The target was the type-1 glutamine amidotransferase domain of glutamine-hydrolyzing GMP synthase from Rhodopseudomonas palustris.

Target sequence: KILIVDFGSQVTQLIARRVREEGVYSEIVPFQKAEAAFAEMKPKAVILSGGPASVLDADAPAAPMAILEAGVPVLGICYGEQTLAKQLGGTVEAGHHREFGRATIEITDDCALFDGVWQKGGTYDVWMSHGDRVTKLPDGFRGVAKAPGSPISVIADDKRKFYATQFHLEVVHTPDGAKILRNFVRKVAGLTGD

Starting binder sequence: GRELSFYEFARLLVKELTREALKKYTKKDVDEKLLEEYAEKFFKEFYGYFKSNEADYPIFEDPEWKKDMVELMVEILEANLEAQ

Computed backbone of the complex, before any changes:
């Protein structure tokens, strides 16, 4: 069981599709209802969706802290990366290299998400959508990939099993995205199909 | 006539791309009600990125970028309409 927290993105259903392809049950829930849904569902992992908001706005959507403190693995995508980083003590700032489309990332360190898919020192195509970027990591996190417009494109906290990407994993323009999502579901969260 | 604001430009471009995506998705004439619905949804989804990249406006006229956006929109339409 995976809970998908929706921050109002039209691509959130693509996340659910990718999880379903691994034979794993998921539910999409708006962020406003996520705490109650988490308590009822007791999911084994959580995915934080993208969204059109800016984490810098006064009323920016956020994940319930209860979910981030519950001890389950978390994957943040796009807006989900930014809110995860900000809520845990990192910093997000408006970027001067803004990206909306195809980009290339470089892998700077290994992590469980990349196992069998991406290698340190390799470069890979992704779909990047952001005006803001993470500029300071929360405690416990390390940066594991970079791009010109996003120097911290993937963040990892292996102890908590928190991972996040600035780029979209759920879309066709990130060719390896489904494999990275599969690693989160199967290797990080320890879930098997059916 | 007068020049379009960037906001008006982005709104028209999103509607154009949405129409193309709906043509590809349905392989038929575009349902105008569905077009109005998804043009608004896609505009809300993407306008922040248009605005953040306004200084790089030539990207929005790039045929390859437009093709990529249409492909993304088709994928979104498939997932969201399947879920209904």
């Amino acid at each position: 069981k995976i809970l998908i927290v929706d921050f109002g993105s039209q691509v959130t259903q693509l996340i659910a599709r990718r999880v379903r392809e691994e034979g794993v049950y998921s539910e999409i829930v708006p962020f406003q209802k996520a705490e109650a849904a988490f308590a009822e569902m007791k999911p084994k992992a959580v995915i934080l969706s993208g969204g059109p908001a800016s984490v810098l706005d006064a009323d920016a959507p956020a994940a319930p802290m209860a979910i981030l403190e519950a001890g389950v693995p978390v994957l943040g995508i796009c807006y989900g990366e930014q809110t995860l980083a900000k809520q845990l003590g990192g910093t997000v700032e408006a970027g001067h290299h803004r990206e909306f489309g195809r980009a290339t990332i470089e892998i700077t360190d290994d992590c469980a998400l990349f196992d069998g898919v991406w290698q340190k020192g390799g470069t890979y195509d992704v779909w990047m959508s952001h005006g803001d970027r993470v500029t300071k990591l929360p405690d416990g996190f390390r940066g594991v990939a970079k791009a010109p417009g996003s120097p911290i494109s993937v963040i990892a906290d292996d102890k908590r099993k928190f991972y996040a990407t600035q780029f979209h994993l759920e879309v066709v323009h990130t060719p390896d995205g489904a494999k990275i999502l599969r690693n989160f579901v199967r290797k990080v969260a320890g879930l098997t199909g059916d | 006539g007068r020049e379009l604001s960037f906001y008006e430009f982005a709104r028209l471009l999103v509607k154009e791309l949405t129409r193309e995506a709906l043509k590809k998705y349905t392989k038929k004439d575009v349902d105008e009600k569905l077009l109005e619905e998804y043009a608004e949804k896609f505009f809300k989804e993407f306008y922040g990125y248009f605005k953040s990249n306004e200084a790089d406006y030539p990207i929005f006229e790039d045929p390859e970028w437009k093709k990529d956006m249409v492909e993304l929109m088709v994928e979104i339409l498939e997932a969201n309409l399947e879920a209904q």

All structures and the effects of all swaps were inferred from computational predictions, not measured.

## Round 1: positions 52 and 71

Two binder swaps were made together: S to D at position 52, in the second helix, and E to D at position 71, in the fourth. S52 had rested against target R98 and hydrogen-bonded to it through its own backbone, while E71 had lain against target H173.

Predicted binding was essentially unchanged, and the starting design remained the parent. D52 traded the hydrogen bond for a salt bridge with R98 and reached target G131, whereas the shorter D71 only grazed H173. The effects may have canceled, or both may have been small.

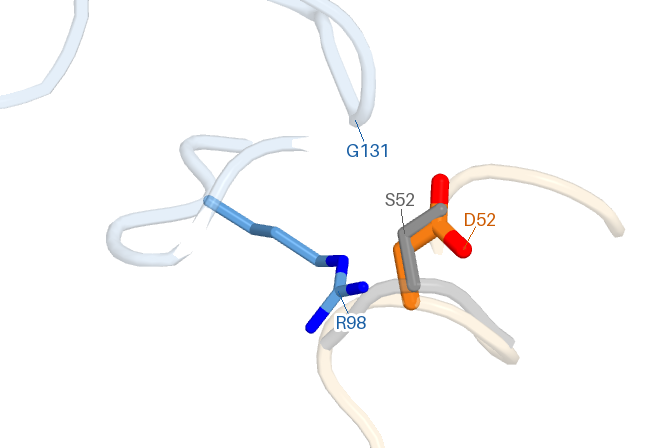
S to D at position 52 near target R98 and G131, with the old side chain gray, the new one orange and target residues blue. Only one of the repeated predictions is pictured each time, with dashes for its possible hydrogen bonds; the description keeps to bonds found in a majority of the models.

## Round 2: position 56

The swap was D to N at position 56, a binder loop site with no persistent target contact.

The calculation was indifferent, and the parent was kept. N56 also stayed clear of the target, so the lost charge probably had little to act on.

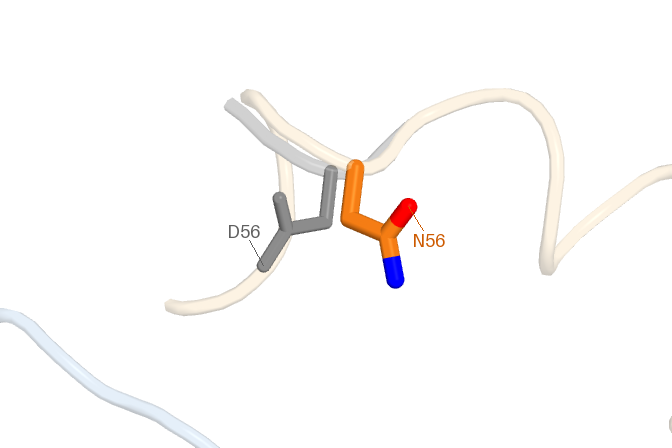
D to N at position 56, with no target residue near enough to show.

## Round 3: position 42

Next came F to L at position 42, in the binder's second helix. The ring had made no lasting contact with the target.

The swap was computed to be neutral and was not retained. L42 did settle against target Q10, but that added contact apparently counted for little.

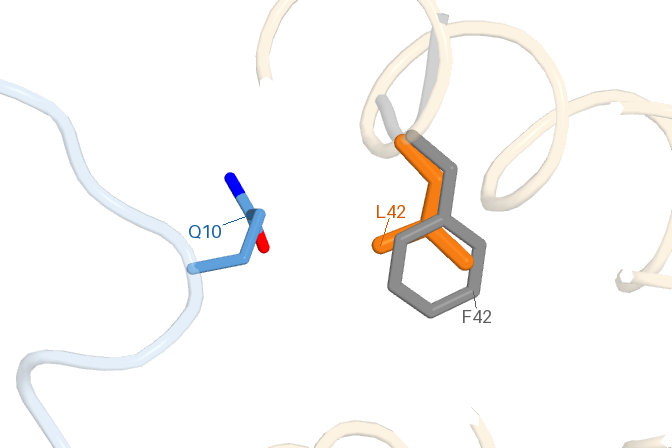
F to L at position 42, beside target Q10.

## Round 4: position 52

S to D at position 52 was now tested alone, replacing the binder serine that touched and hydrogen-bonded to target R98.

Predicted binding held level, leaving the parent in place. This time D52 merely brushed target G131 and formed no salt bridge. The ion pair of round 1 was therefore not reproducible, and the serine's contacts seemed dispensable.

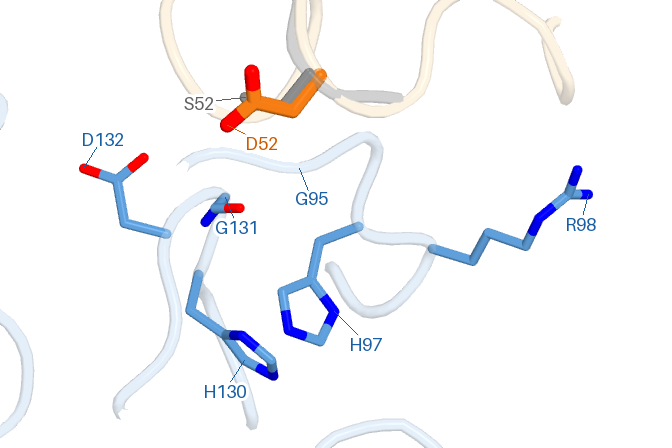
S to D at position 52, among target G95, H97, R98, H130, G131 and D132.

## Round 5: position 38

The binder's second helix received Y to F at position 38, removing the hydroxyl from a residue that had only skimmed target Q10.

The calculation favored neither version, so tyrosine stayed. F38 made no consistent target contact, suggesting that this site was peripheral.

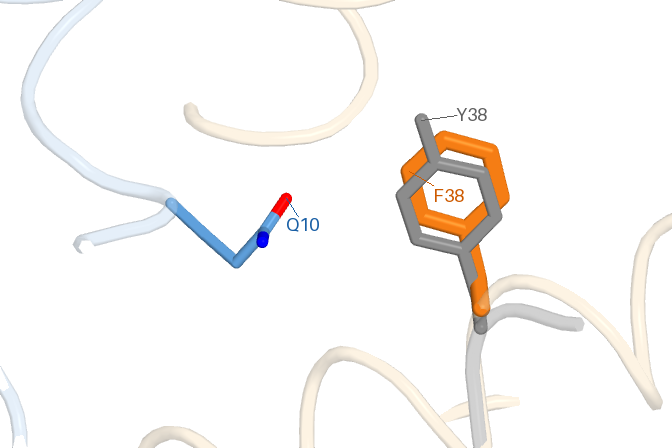
Y to F at position 38, near target Q10.

## Round 6: position 46

F to Y at position 46 added a hydroxyl to a ring in the binder's second helix that leaned on target F100.

The result was computed to be neutral, and the parent stood. Y46 still met F100. The ring presumably supplied the contact in both cases, and the hydroxyl gained no hydrogen bond to the target.

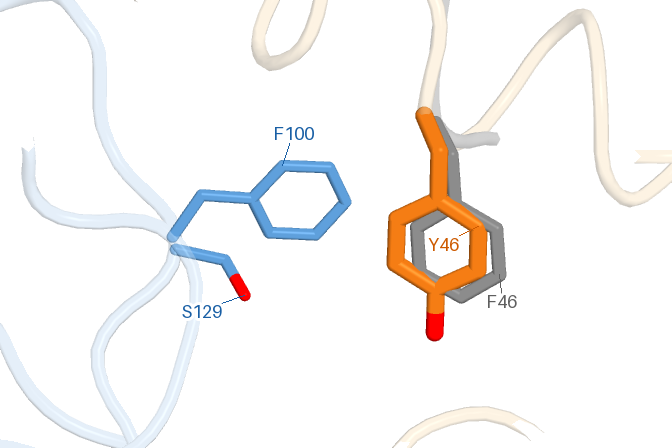
F to Y at position 46, with target F100 and S129.

## Round 7: position 75

The swap was E to D at position 75, in the binder's fourth helix. E75 had touched target L14, V171 and V172, formed a salt bridge with R18 and hydrogen-bonded to the V172 backbone.

Predicted binding was about the same, and the swap was set aside. One methylene shorter, D75 retained only the L14 contact. The contacts did not explain why so much could be lost at no evident cost.

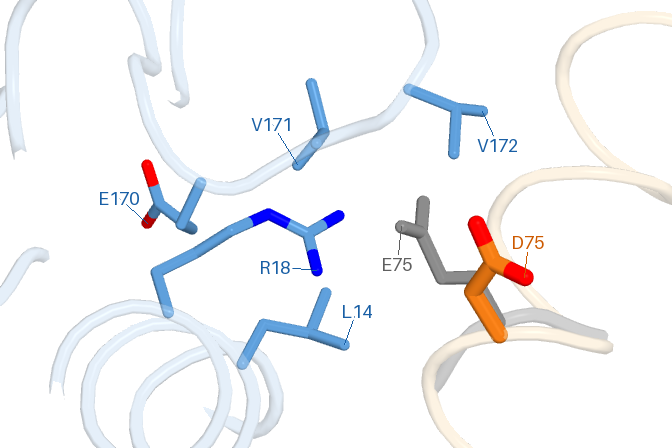
E to D at position 75, with target L14, R18, E170, V171 and V172.

## Round 8: position 78

One helical turn further along the binder, E to D at position 78 shortened a side chain that formed a salt bridge with target R17.

The swap was favored by the calculation, and this design became the parent. D78 preserved the salt bridge, and binder A83 came to rest against target Q13. The shorter acid may have let the end of the helix sit closer while still pairing with the arginine.

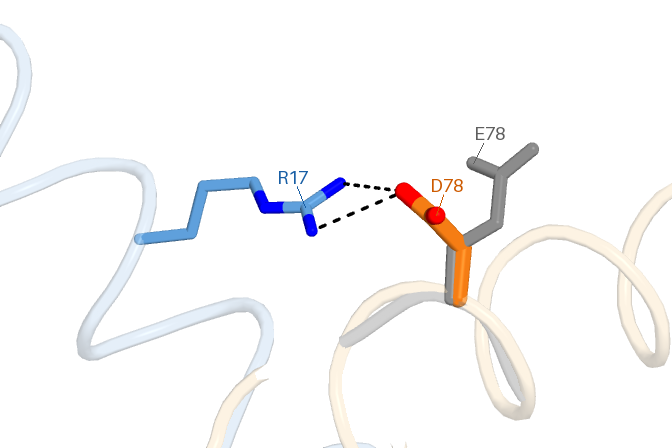
E to D at position 78, beside target R17.

## Round 9: position 56

D to N at position 56 was tried on the new parent, where this binder loop residue still lacked a regular target partner.

Predicted binding did not shift appreciably, and D56 was kept. The asparagine found no partner either, consistent with a site outside the interface.

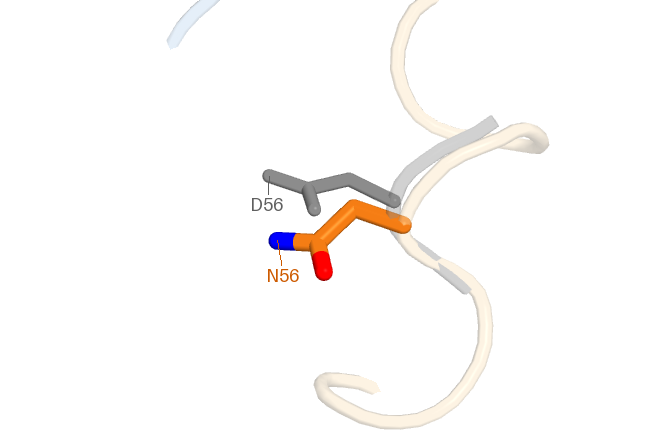
D to N at position 56, with no target residue within drawing range.

## Round 10: positions 65 and 75

The binder's fourth helix took two swaps, W to L at position 65 and E to M at position 75. W65 had packed against target F100 and hydrogen-bonded to its backbone. E75 had paired with target R18, bonded to the V172 backbone and touched L14, V171 and V172.

The pair was computed to be unfavorable and was dropped. Both new residues kept the nonpolar contacts but lost the polar ones. Binder F60 also left target F100, and binder M69 left target W127. New hydrogen bonds, from binder Y49 to the target G51 backbone and from binder E71 to target H173, evidently did not compensate.

Because round 7 had shed the same polar contacts at position 75 without penalty, losing the large tryptophan ring was a plausible cause, though neither swap was isolated.

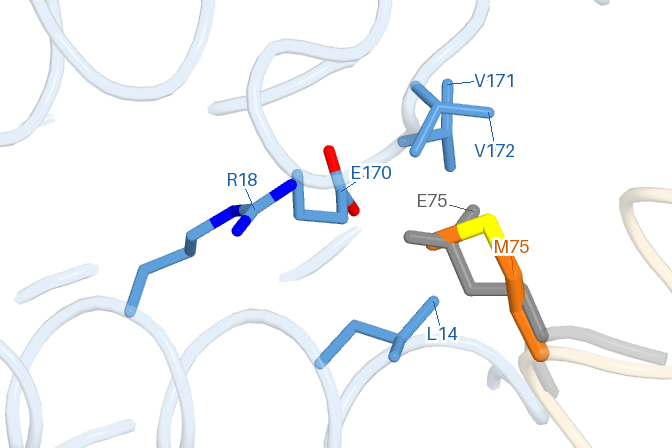
E to M at position 75, with target L14, R18, E170, V171 and V172.

## Round 11: position 5

S to T at position 5 altered a residue in the binder's first helix that had no stable contact with the target.

The calculation showed no preference, and the parent was unchanged. T5 likewise stayed off the target, so its extra methyl group probably met nothing there.

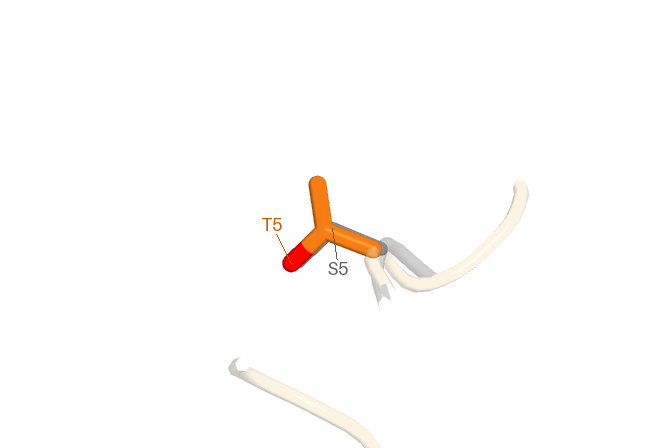
S to T at position 5, with no target residue close enough to appear.

## Round 12: position 76

The swap was I to L at position 76, in the binder's fourth helix, where isoleucine had nestled against target Q10 and V11.

Predicted binding was stronger, and L76 joined D78 in the parent. Leucine kept both contacts and added target L14. Elsewhere, binder F42 met target Q10, and binder E82 formed a salt bridge with target R20. Leucine branches farther from the backbone than isoleucine and suits helices better, which may have improved the fit without adding bulk.

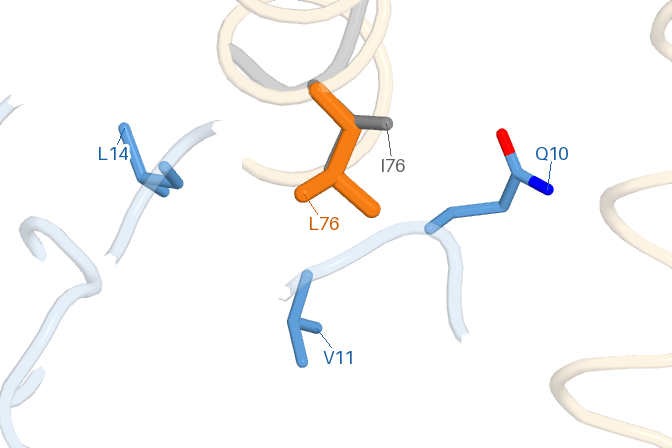
I to L at position 76, with target Q10, V11 and L14.

## Round 13: positions 45 and 60

E to L at position 45, in the binder's second helix, was combined with F to L at position 60, in its third. E45 had lain against target S9 and Q10, hydrogen-bonding to S9 and to the Q10 backbone. F60 had touched target F100.

The combination was strongly disfavored by the calculation and was discarded. L45 made only a hydrogen bond to Q10 through its own backbone, while L60 still reached F100. Binder Y49 gained a contact with Q10, but binder K41 and F42 lost theirs, and binder F46 parted from F100.

A leucine side chain cannot hydrogen-bond, so removing the glutamate may have unseated the second helix. The smaller residue at position 60 could also have contributed.

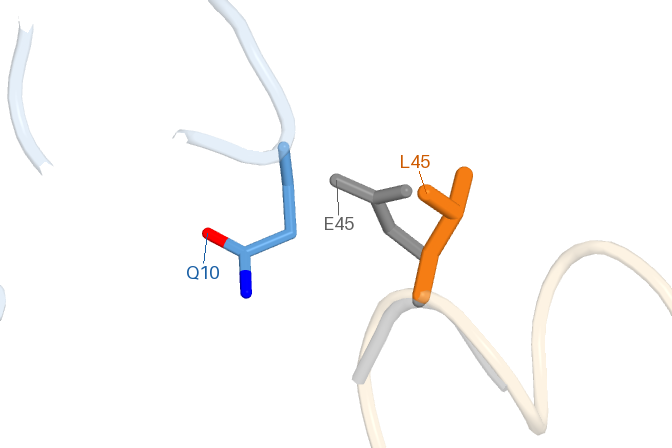
E to L at position 45 near target Q10, with the old binder overlaid on the new pose.

## Round 14: position 56

D to N at position 56 was tested again. In the current parent, binder D56 touched target R98 and formed a salt bridge with it.

The swap was computed to be neutral and was not adopted. N56 lost contact with the target, suggesting that this ion pair contributed little, as is common where water competes for the charges.

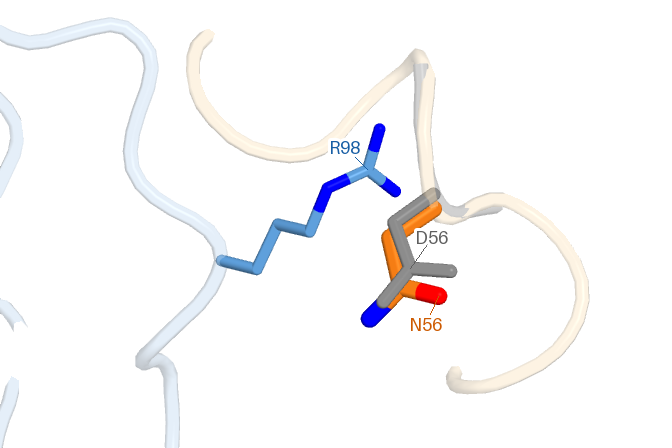
D to N at position 56, near target R98.

## Round 15: positions 49 and 53

The binder's second helix received Y to W at position 49 and N to Y at position 53. Y49 had contacted target F100, S129 and H130. N53 had touched target R98 and hydrogen-bonded to the E99 backbone.

The calculation favored the pair, and both swaps were carried forward. W49 kept the tyrosine's partners and added target G101 and W127. Y53 retained the E99 hydrogen bond and lay against target H97, E99 and F100 instead of R98.

Around target F100, binder I59 moved into contact, binder F46 and F50 withdrew, and binder W65 lost its hydrogen bond. The larger rings probably covered this loop more fully, although their separate contributions were unknown.

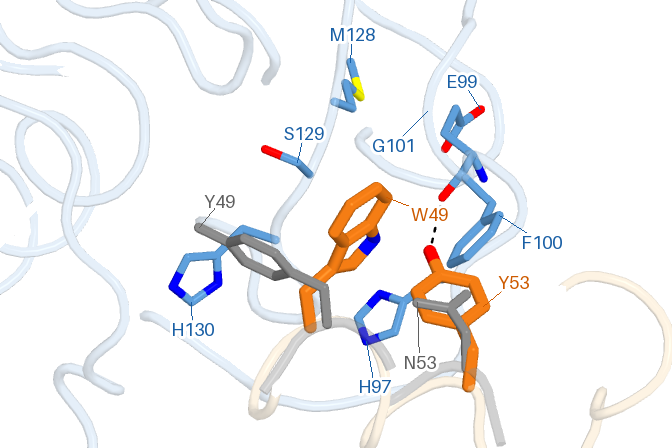
Y to W at position 49 and N to Y at position 53, with target H97, E99, F100, G101, M128, S129 and H130.

## What the predictions favored

The best design came from round 15 and carried W49, Y53, L76 and D78. Its interface was modelled with confidence, and its predicted binding was much stronger than that of the starting design.

Final binder sequence: GRELSFYEFARLLVKELTREALKKYTKKDVDEKLLEEYAEKFFKEFYGWFKSYEADYPIFEDPEWKKDMVELMVELLDANLEAQ

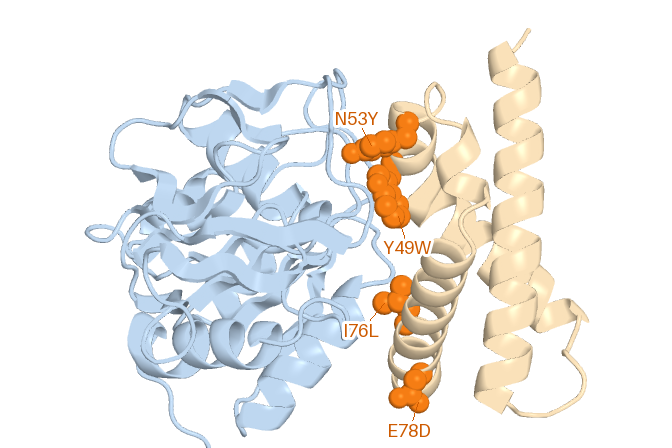
The final complex, with the target pale blue, the binder pale orange and side chains that differ from the start as orange spheres.

The predictions favored aromatic and nonpolar cover for the target surface around F100 and W127. Binder W49 and Y53 supplied large rings, supported by I59, F60, W65, M69 and L72. Beside target Q10 and V11, leucine was preferred to isoleucine at binder position 76.

The favored design also matched the target's polar groups. Binder E45 hydrogen-bonded to target S9 and Q10, and binder acids faced the target's arginines: D68 at R102, E75 at R18, D78 at R17, and E82 at R17 and R20. Aspartate was preferred at position 78 and tolerated at 75, while salt bridges to target R98 brought no evident predicted gain.

Conservative swaps at binder positions 5, 38, 42, 46 and 56 made little computed difference. The changes to avoid, as tested in pairs, were those that replaced the acid at position 45 or 75 with a nonpolar side chain while shrinking the aromatic at position 60 or 65, respectively, to leucine.